# A nanobody against a Burkholderia metal ABC transporter ATPase

A tryptophan stands on a strand near the target's N-terminus, its broad indole ring marking the site studied here. The target is a metal ABC transporter ATPase from Burkholderia, possibly just one domain of it, and the binder is a nanobody. Every structure and binding outcome below comes from computation, and none has been measured.

Target sequence: MGIWMQIAYFGFAGSTQLEAEASIHLMSLEQFSTHLAGCHLAIEAMDASTRQPRYDVRLDLIMRNGEFRPVPHMTGADPMDALERAFDLAERQLATTAGTGTHENRR

Starting nanobody: QVQLQESGGGLVQAGGSLRLSCAASGTISSIAVSGWYRQAPGKEREFVATIFSGGNTFYADSVKGRFTISRDNAKNTVYLQMNSLKPEDTAVYYCAVRLWERRSDYNDDPYWGQGTQVTVSS

The predicted pose of the binder on its target:
Amino acid sequence: MGIWMQIAYFGFAGSTQLEAEASIHLMSLEQFSTHLAGCHLAIEAMDASTRQPRYDVRLDLIMRNGEFRPVPHMTGADPMDALERAFDLAERQLATTAGTGTHENRR
Amino acid sequence: QVQLQESGGGLVQAGGSLRLSCAASGTISSIAVSGWYRQAPGKEREFVATIFSGGNTFYADSVKGRFTISRDNAKNTVYLQMNSLKPEDTAVYYCAVRLWERRSDYNDDPYWGQGTQVTVSS
């Protein structure tokens, strides 16, 4: 039982494709499971009535010490790209906080 | 848009018990996370316990086995049962919640209560 995730959608029904993609990205955070308990992911379709809706991705990290670390929002026309950027930033933030280098140094 | 009211604090002897309550009112959308934090004089606020909408709970190491967080969704209330209290548990205890919200309503900070004093005498 590593890291859990809850997802909410606003302005659209979501998709199994988005959930599958989010699950793949969550796997990349498993390396931080000693400090990261889980995350909340919210995806919102803004201006959904237009031909070109924009998406906002919010990712909040929940640490095992109870700290709640919001990742800066990622927006864009492609929710998959915004999702990837949110998780990439989360990974960088987590790596910085674990930042002493440690056991995972290979070579 | 959401108001939180803590209650149940007070003075108690070491080894005793207290139950804190945090009632939420106002525009209650879906509560995603509820938690308890505490701050002793001259110290930084510290995490005590959280409960998520899916039922998962997390505790600070200093309170594991002694404190239990729970909720009653019908009353929009979260509880902290504090057993085997120690003088170092003396602090103001704050309730905090985060909601699932649209971007236009989203707040990076949680909603906080005003706090309730817990004093544990030796």

Residues are numbered sequentially along each chain, without an antibody numbering scheme. All changes are in the binder, and each mutant is compared with the current lead, which at first is the starting nanobody.

## The strand face around the target's Trp4 and His40

Problem: Should G54T with W100S be considered a gain-of-binding mutant?

Solution: No, it is predicted to lose binding, and no reliable complex emerges. In the lead, Gly54 of CDR2 only grazes the target's Gln6, while Trp100 of CDR3 covers the target's Gln6, Ala8, His40 and Ala42. Small alanines leave room for a large ring, which serine cannot replace. That is a likely cost, though G54T may contribute.

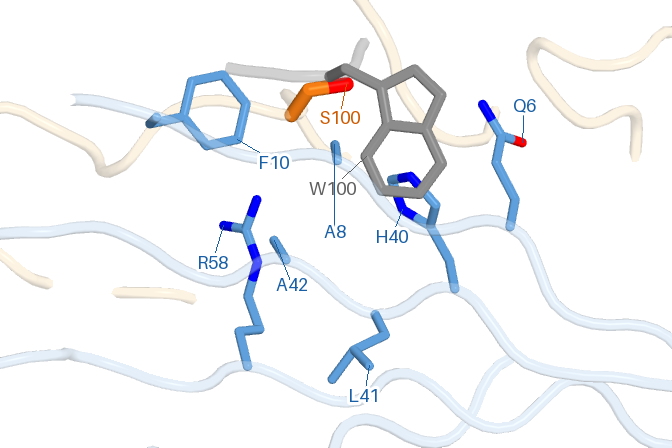
W100S beside the target's Gln6, Ala8, His40 and Ala42, with the old side chain gray, the new one orange and target residues blue. In every panel, a dashed line is a polar contact in that particular model; the description keeps to bonds found in a majority of the models.

Problem: If I introduce A32I, S53Q and E101S, does binding go down?

Solution: Yes, predicted binding drops, and the mutant's placement is uncertain. In the lead, Ala32 brushes the target's His40, Ser53 hydrogen-bonds to its Gln6, and the Glu101 backbone bonds to its Arg58. A longer glutamine may overshoot the bond that serine makes, but the changes cannot be separated.

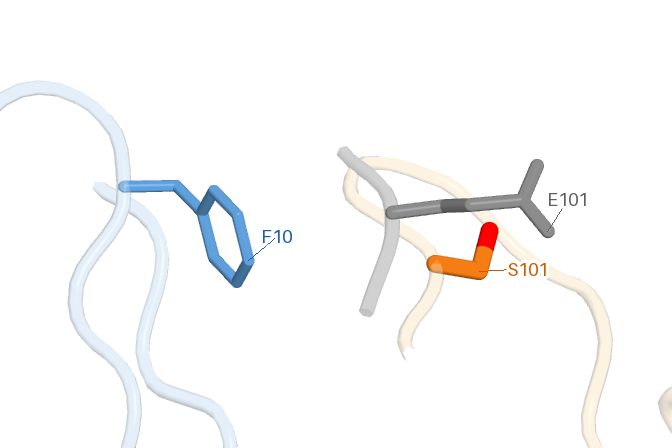
E101S near the target's Phe10.

Problem: Does the F52L, E101R mutant retain less affinity than the current lead?

Solution: Yes, it is expected to retain less, with no dependable binding geometry. The lead's Phe52 rests against the target's Trp4 and Ile62, and leucine offers that greasy patch no flat ring. E101R also puts positive charge near the target's Arg58. Either could matter.

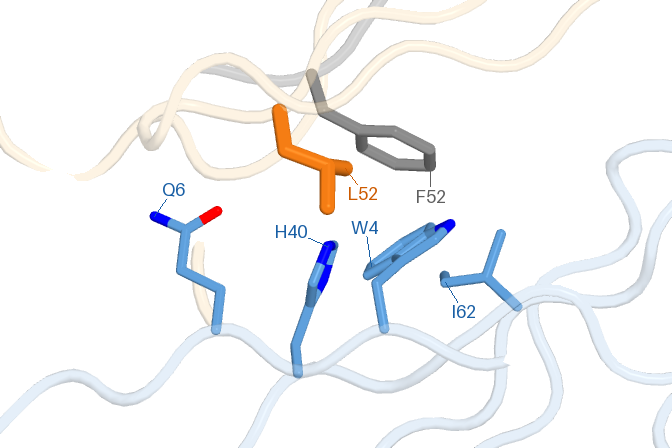
F52L among the target's Trp4, Gln6, His40 and Ile62.

Problem: If the current lead acquires A32L and F52A, which way does binding move?

Solution: Downward, most likely, and the prediction settles on no convincing pose. Alanine at binder position 52 would vacate the space against the target's Trp4 and Ile62. Leucine at 32 adds bulk where alanine just skims the target's His40, and evidently does not compensate.

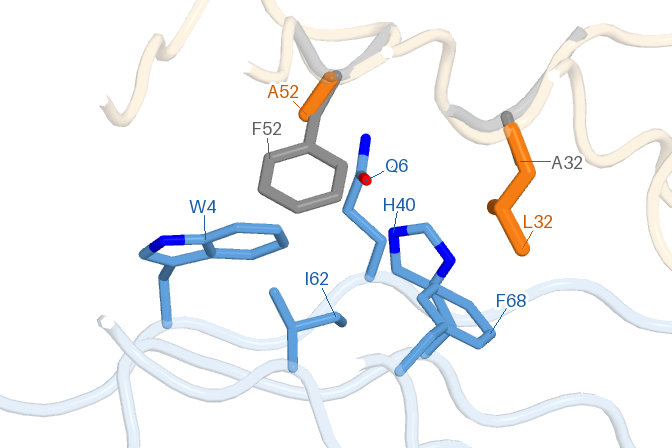
F52A and A32L overlaid on the lead's pose, with the target's Trp4, His40, Ile62 and Phe68.

Problem: Does F52Y with R103N count as a gain-of-binding mutant?

Solution: No, modelled binding weakens and the docking is unreliable. Tyrosine keeps the ring at binder position 52 but brings a hydroxyl toward the target's nonpolar Trp4 and Ile62. The lead's Arg103 forms a salt bridge with the target's Asp56 and a backbone bond to its Glu44. Short, neutral asparagine cannot supply that bridge.

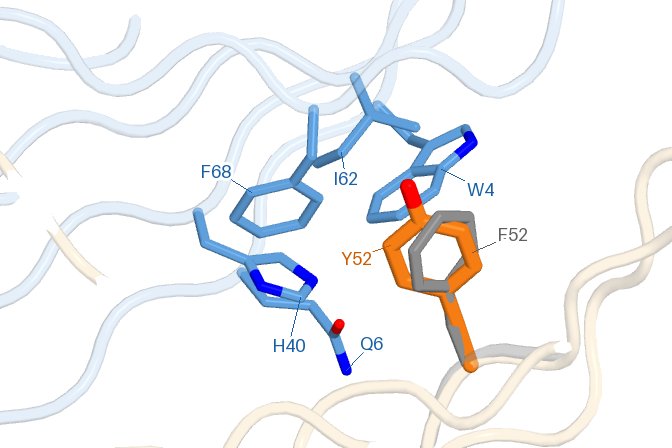
F52Y overlaid on the lead's pose, near the target's Trp4, His40 and Ile62.

## CDR3 and the target's charged edge

Problem: If I introduce Y106L and D108E, does binding fall?

Solution: Yes, it is predicted to fall, leaving no trustworthy complex. The lead's Tyr106 lies against the target's Arg58 and His73 and hydrogen-bonds to its Asp60. Leucine has neither ring nor hydroxyl. Asp108 has only a glancing contact with the target's His73, so the tyrosine seems the larger loss, though it is not tested alone.

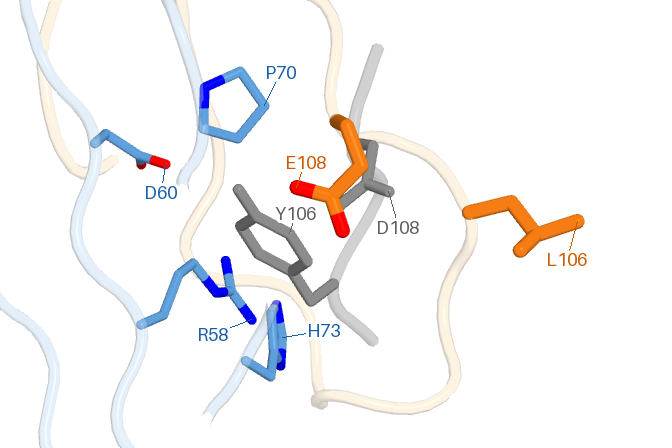
Y106L and D108E with the target's Arg58, Asp60, Pro70 and His73.

Problem: Does the S53A, Y59T, R103N mutant hold less affinity than the current lead?

Solution: Yes, its computed affinity is lower and its position unresolved. Alanine lacks the hydroxyl that Ser53 can offer the target's Gln6, and R103N again removes the charge paired with the target's Asp56. The binder's Tyr59 has no lasting target contact, so contacts say nothing about its part.

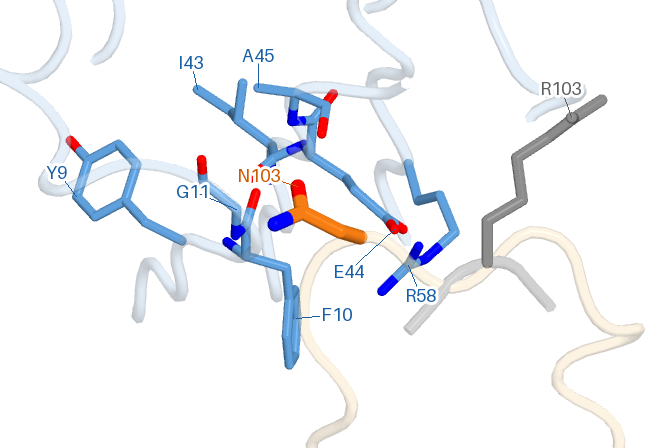
R103N overlaid on the lead's pose, near the target's Phe10, Glu44 and Arg58.

Problem: Suppose the current lead acquires F52W, G54A and D108R. Where does binding go?

Solution: Downward, by prediction, with no credible pose. Tryptophan may be too large for the place Phe52 occupies against the target's Trp4 and Ile62. G54A restricts a flexible backbone near the target's Gln6, and D108R reverses a charge near its His73. Any of these could contribute.

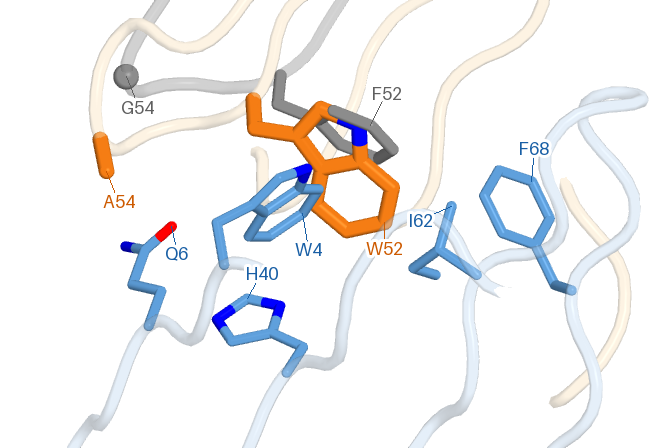
F52W and G54A near the target's Trp4, Gln6, His40 and Ile62.

Problem: Should W100T with Y106K be called a gain-of-binding mutant?

Solution: No, it is expected to lose binding, and it cannot be placed with confidence. CDR3 gives up two aromatic rings. Threonine is too small to span the target's Gln6, Ala8, His40 and Ala42 as Trp100 does, and lysine brings positive charge to where Tyr106 meets the target's Arg58.

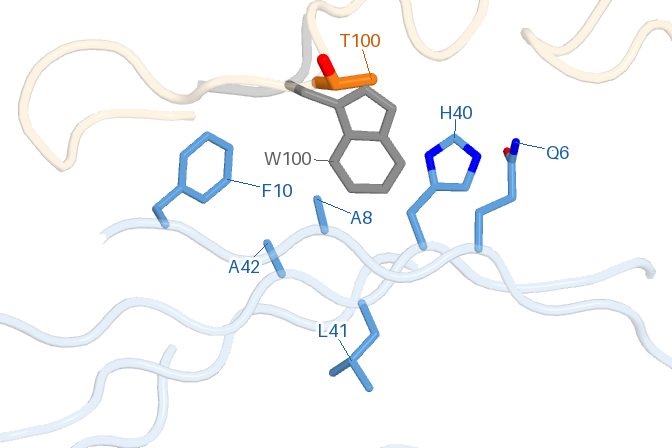
W100T overlaid on the lead's pose, with the target's Gln6, Ala8, His40 and Ala42.

## CDR2 and the target's first strand

Problem: If I introduce G54Q and E101H, does binding go down?

Solution: No, predicted binding goes up, and this mutant becomes the current lead. Gln54 reaches the target's Trp4, where glycine only grazed Gln6. His101 makes no steady contact, giving up the backbone bond to the target's Arg58.

The pose also shifts. The binder's Tyr37 and Thr50 gain hydrogen bonds to the target backbone at Asn65 and Arg64, respectively, while its Ser53 loses the bond to Gln6 and its Asn56 leaves Trp4. Glutamine's reach may help, but the credit belongs to the pair.

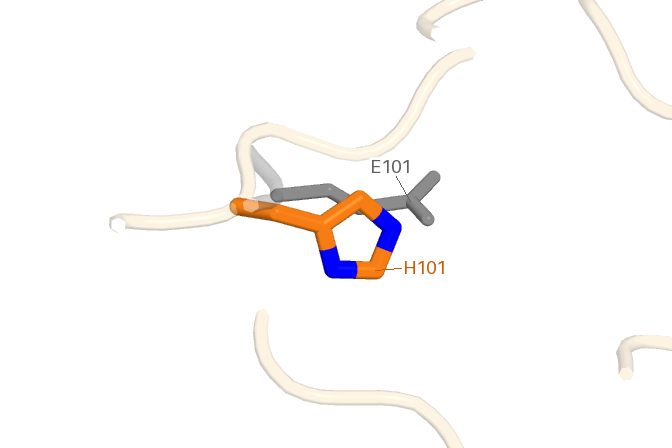
E101H, with the earlier binder overlaid on the mutant's pose and no target residue close enough to draw.

Problem: Does the N56Y, H101V mutant retain less affinity than the current lead?

Solution: Yes, far less is predicted, and no reliable pose remains. Neither Asn56 nor His101 of the binder touches the target consistently in this lead, so lost contacts do not explain the drop.

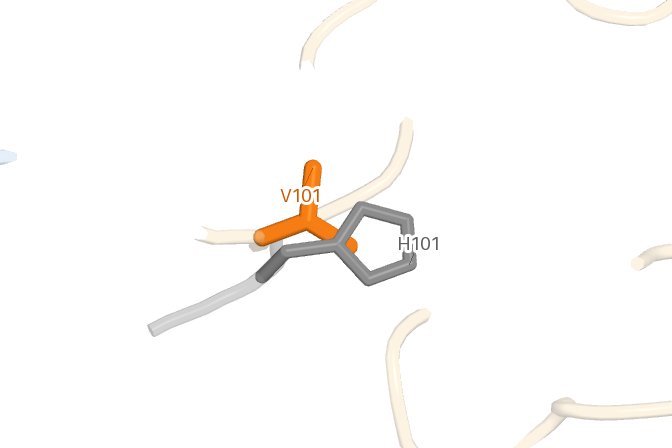
H101V overlaid on the lead's pose, with no target residue close enough to draw.

Problem: If the current lead takes on F52L and R103K, which way does binding move?

Solution: Sharply downward in the prediction, with the docking left uncertain. The binder's Phe52 now nestles among the target's Trp4, Ala37, Ile62 and Arg64, a space that leucine probably fills less well. Arg103 now leans on the target's Phe10, and lysine keeps the charge but lacks the flat guanidinium group.

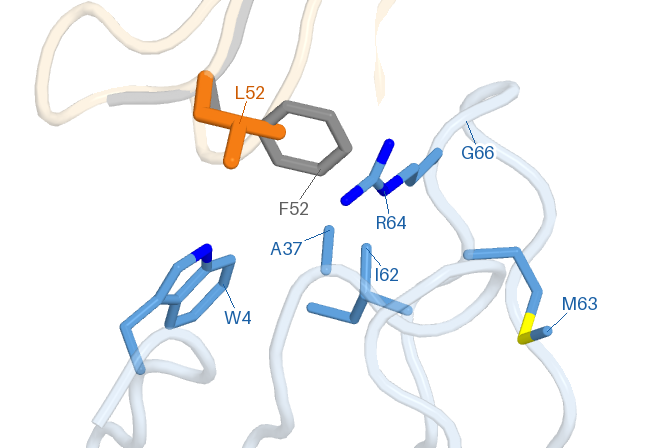
F52L overlaid on the lead's pose, among the target's Trp4, Ala37, Ile62 and Arg64.

## The target's hairpin from Ile62 to Phe68

Problem: Is T50L with R98L a gain-of-binding mutant?

Solution: No, computed binding declines, and the pose shifts. The lead's Thr50 and Arg98 hydrogen-bond to the target backbone at Arg64 and Gly66, respectively, and both bonds disappear. Leu50 instead meets the target's Ile62, and Leu98 its His40, Asp60 and Phe68. A nonpolar side chain against charged Asp60 may be a poor trade.

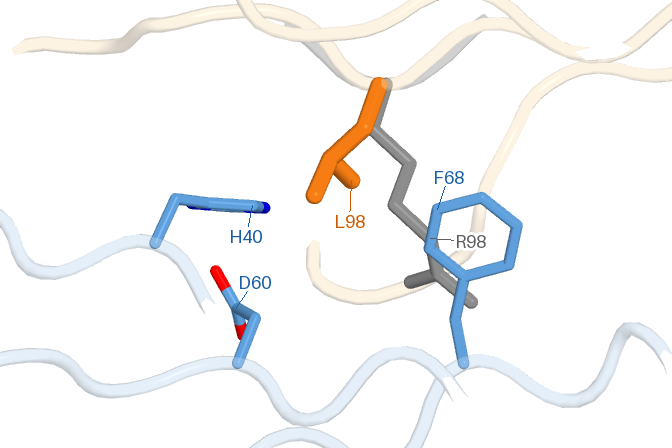
R98L near the target's His40, Asp60 and Phe68, with the earlier binder overlaid on the mutant's pose.

Problem: If I introduce F52Y and R98H, does binding drop?

Solution: Yes, it is predicted to drop steeply, with no dependable complex. The binder again gains a hydroxyl near the target's Trp4 and Ile62. Histidine is also shorter than Arg98, and may fail to reach the target's Gly66 backbone while lying against its Phe68.

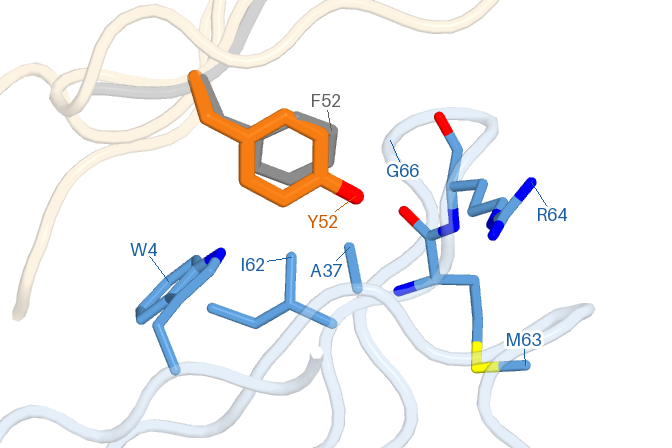
F52Y overlaid on the lead's pose, among the target's Trp4, Ala37, Ile62 and Arg64.

Problem: Does the T50M, H101V, R102T mutant have less affinity than the current lead?

Solution: No, it is expected to hold more, and all three changes carry forward. Met50 trades threonine's bond to the target's Arg64 backbone for contact with its Ile62, Gly66 and Phe68. Val101 meets the target's Arg58, and Thr102 keeps the contact with its Phe10 while adding Glu44. The pose shifts, and the binder's Ala32 backbone bonds to the target's Gln6.

Flexible methionine may fit the hairpin better than branched leucine, but no change is isolated. H101V also appears in an earlier losing mutant, so its company matters.

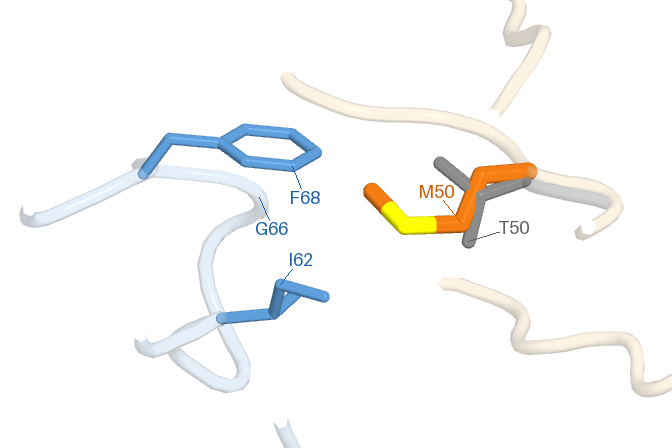
T50M against the target's Ile62, Gly66 and Phe68, with the earlier binder overlaid on the mutant's pose.

## The rim of the interface

Problem: Should the current lead acquire V33S, R103T and Y106F, where does binding head?

Solution: Downward, most likely. Ser33 only skims the target's Phe68, which valine presses against, and Phe106 loses tyrosine's contact with the target's His73. Thr103 keeps arginine's contacts with the target's Glu44, Met46 and Asp56 and adds a hydrogen bond to Glu44, but neighbouring Ser104 loses its backbone bond there. The scattered losses plausibly outweigh the gain.

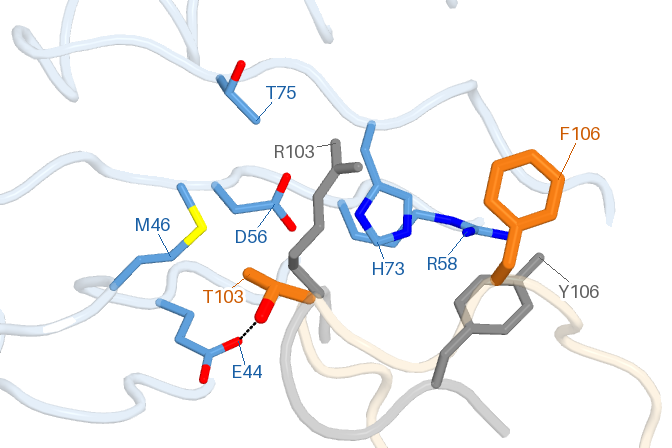
R103T and Y106F with the target's Glu44, Met46, Asp56, Arg58 and His73.

Problem: Should V33A, S53A and V101F together be considered a gain-of-binding mutant?

Solution: No, the predicted loss is large. Ala33 hardly reaches the target's Phe68, and Ala53 keeps the backbone bond to its Gln6 but loses the side-chain bond. Phe101 meets the target's Arg58 as valine does. Elsewhere, the binder's Ser104 releases the target's Glu44, and Met50 leaves Ile62. Trimming small side chains seems costly, though the bulkier Phe101 may also disturb CDR3.

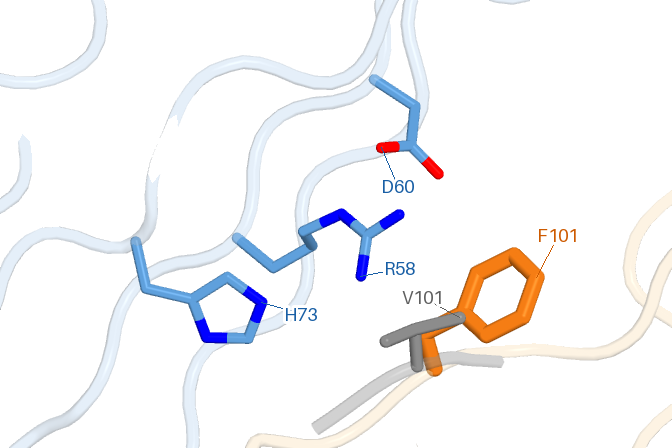
V101F beside the target's Arg58, Asp60 and His73.

Problem: If I introduce N56Y and F58M, does binding go down?

Solution: No, modelled binding rises, and both changes are kept. Tyr56 lies against the target's Trp4 and Gln6, where asparagine had no steady contact. Met58 keeps phenylalanine's contacts with the target's Ala37 and Arg64 and adds Ile62, which the binder's Met50 gives up. N56Y was part of a steep predicted loss earlier, so the ring may need this pose or this neighbour.

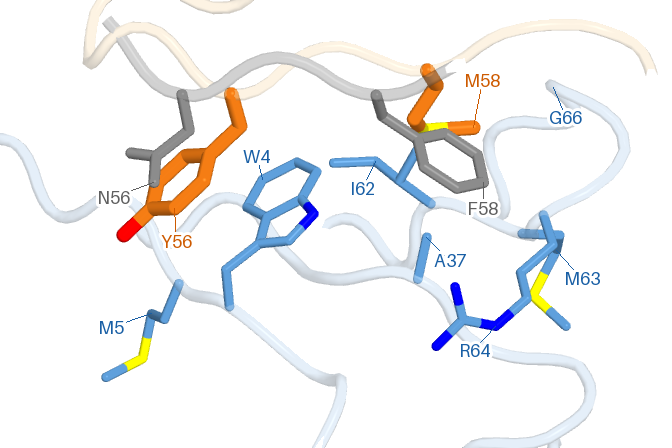
N56Y and F58M near the target's Trp4, Ala37, Ile62 and Arg64.

## What the target wants from a binder

This last mutant is the best overall, with a confidently modelled interface and far better predicted binding than the start. It carries T50M, G54Q, N56Y, F58M, E101V (by way of histidine) and R102T.

Final nanobody: QVQLQESGGGLVQAGGSLRLSCAASGTISSIAVSGWYRQAPGKEREFVAMIFSQGYTMYADSVKGRFTISRDNAKNTVYLQMNSLKPEDTAVYYCAVRLWVTRSDYNDDPYWGQGTQVTVSS

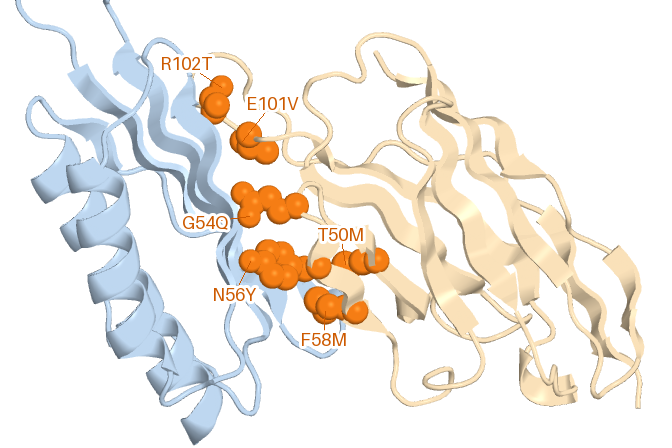
The final complex, with the target pale blue, the binder pale orange and side chains that differ from the start as orange spheres.

The predictions favor two aromatic anchors: the binder's Phe52 against the target's Trp4, Gln6, His40 and Ile62, and its Trp100 across the strand face around the target's Ala8, Phe10, His40 and Ala42. Every mutant replacing either loses predicted binding, though always with other changes present.

Around the target's Gln6, they favor hydrogen bonding from the binder's Ser53 and Gln54, with the Tyr56 ring also covering the target's Trp4. The target's Ile62 to Phe68 hairpin suits flexible methionines at binder positions 50 and 58, supported by Val33, Phe47 and the long Arg98.

At the charged edge, the favored binder has compact Val101 and Thr102, Arg103 and Ser104 bonding to the target's Glu44, Tyr106 against its His73, and Asp108 in a salt bridge with its Arg58.

The predictions argue against resizing Phe52 or adding a hydroxyl to it, shrinking Trp100 or Val33, and replacing Ser53, Arg98, Arg103 or Tyr106. Each warning rests on combined changes, and as positions 56 and 101 show, the same side chain can fare differently in different surroundings.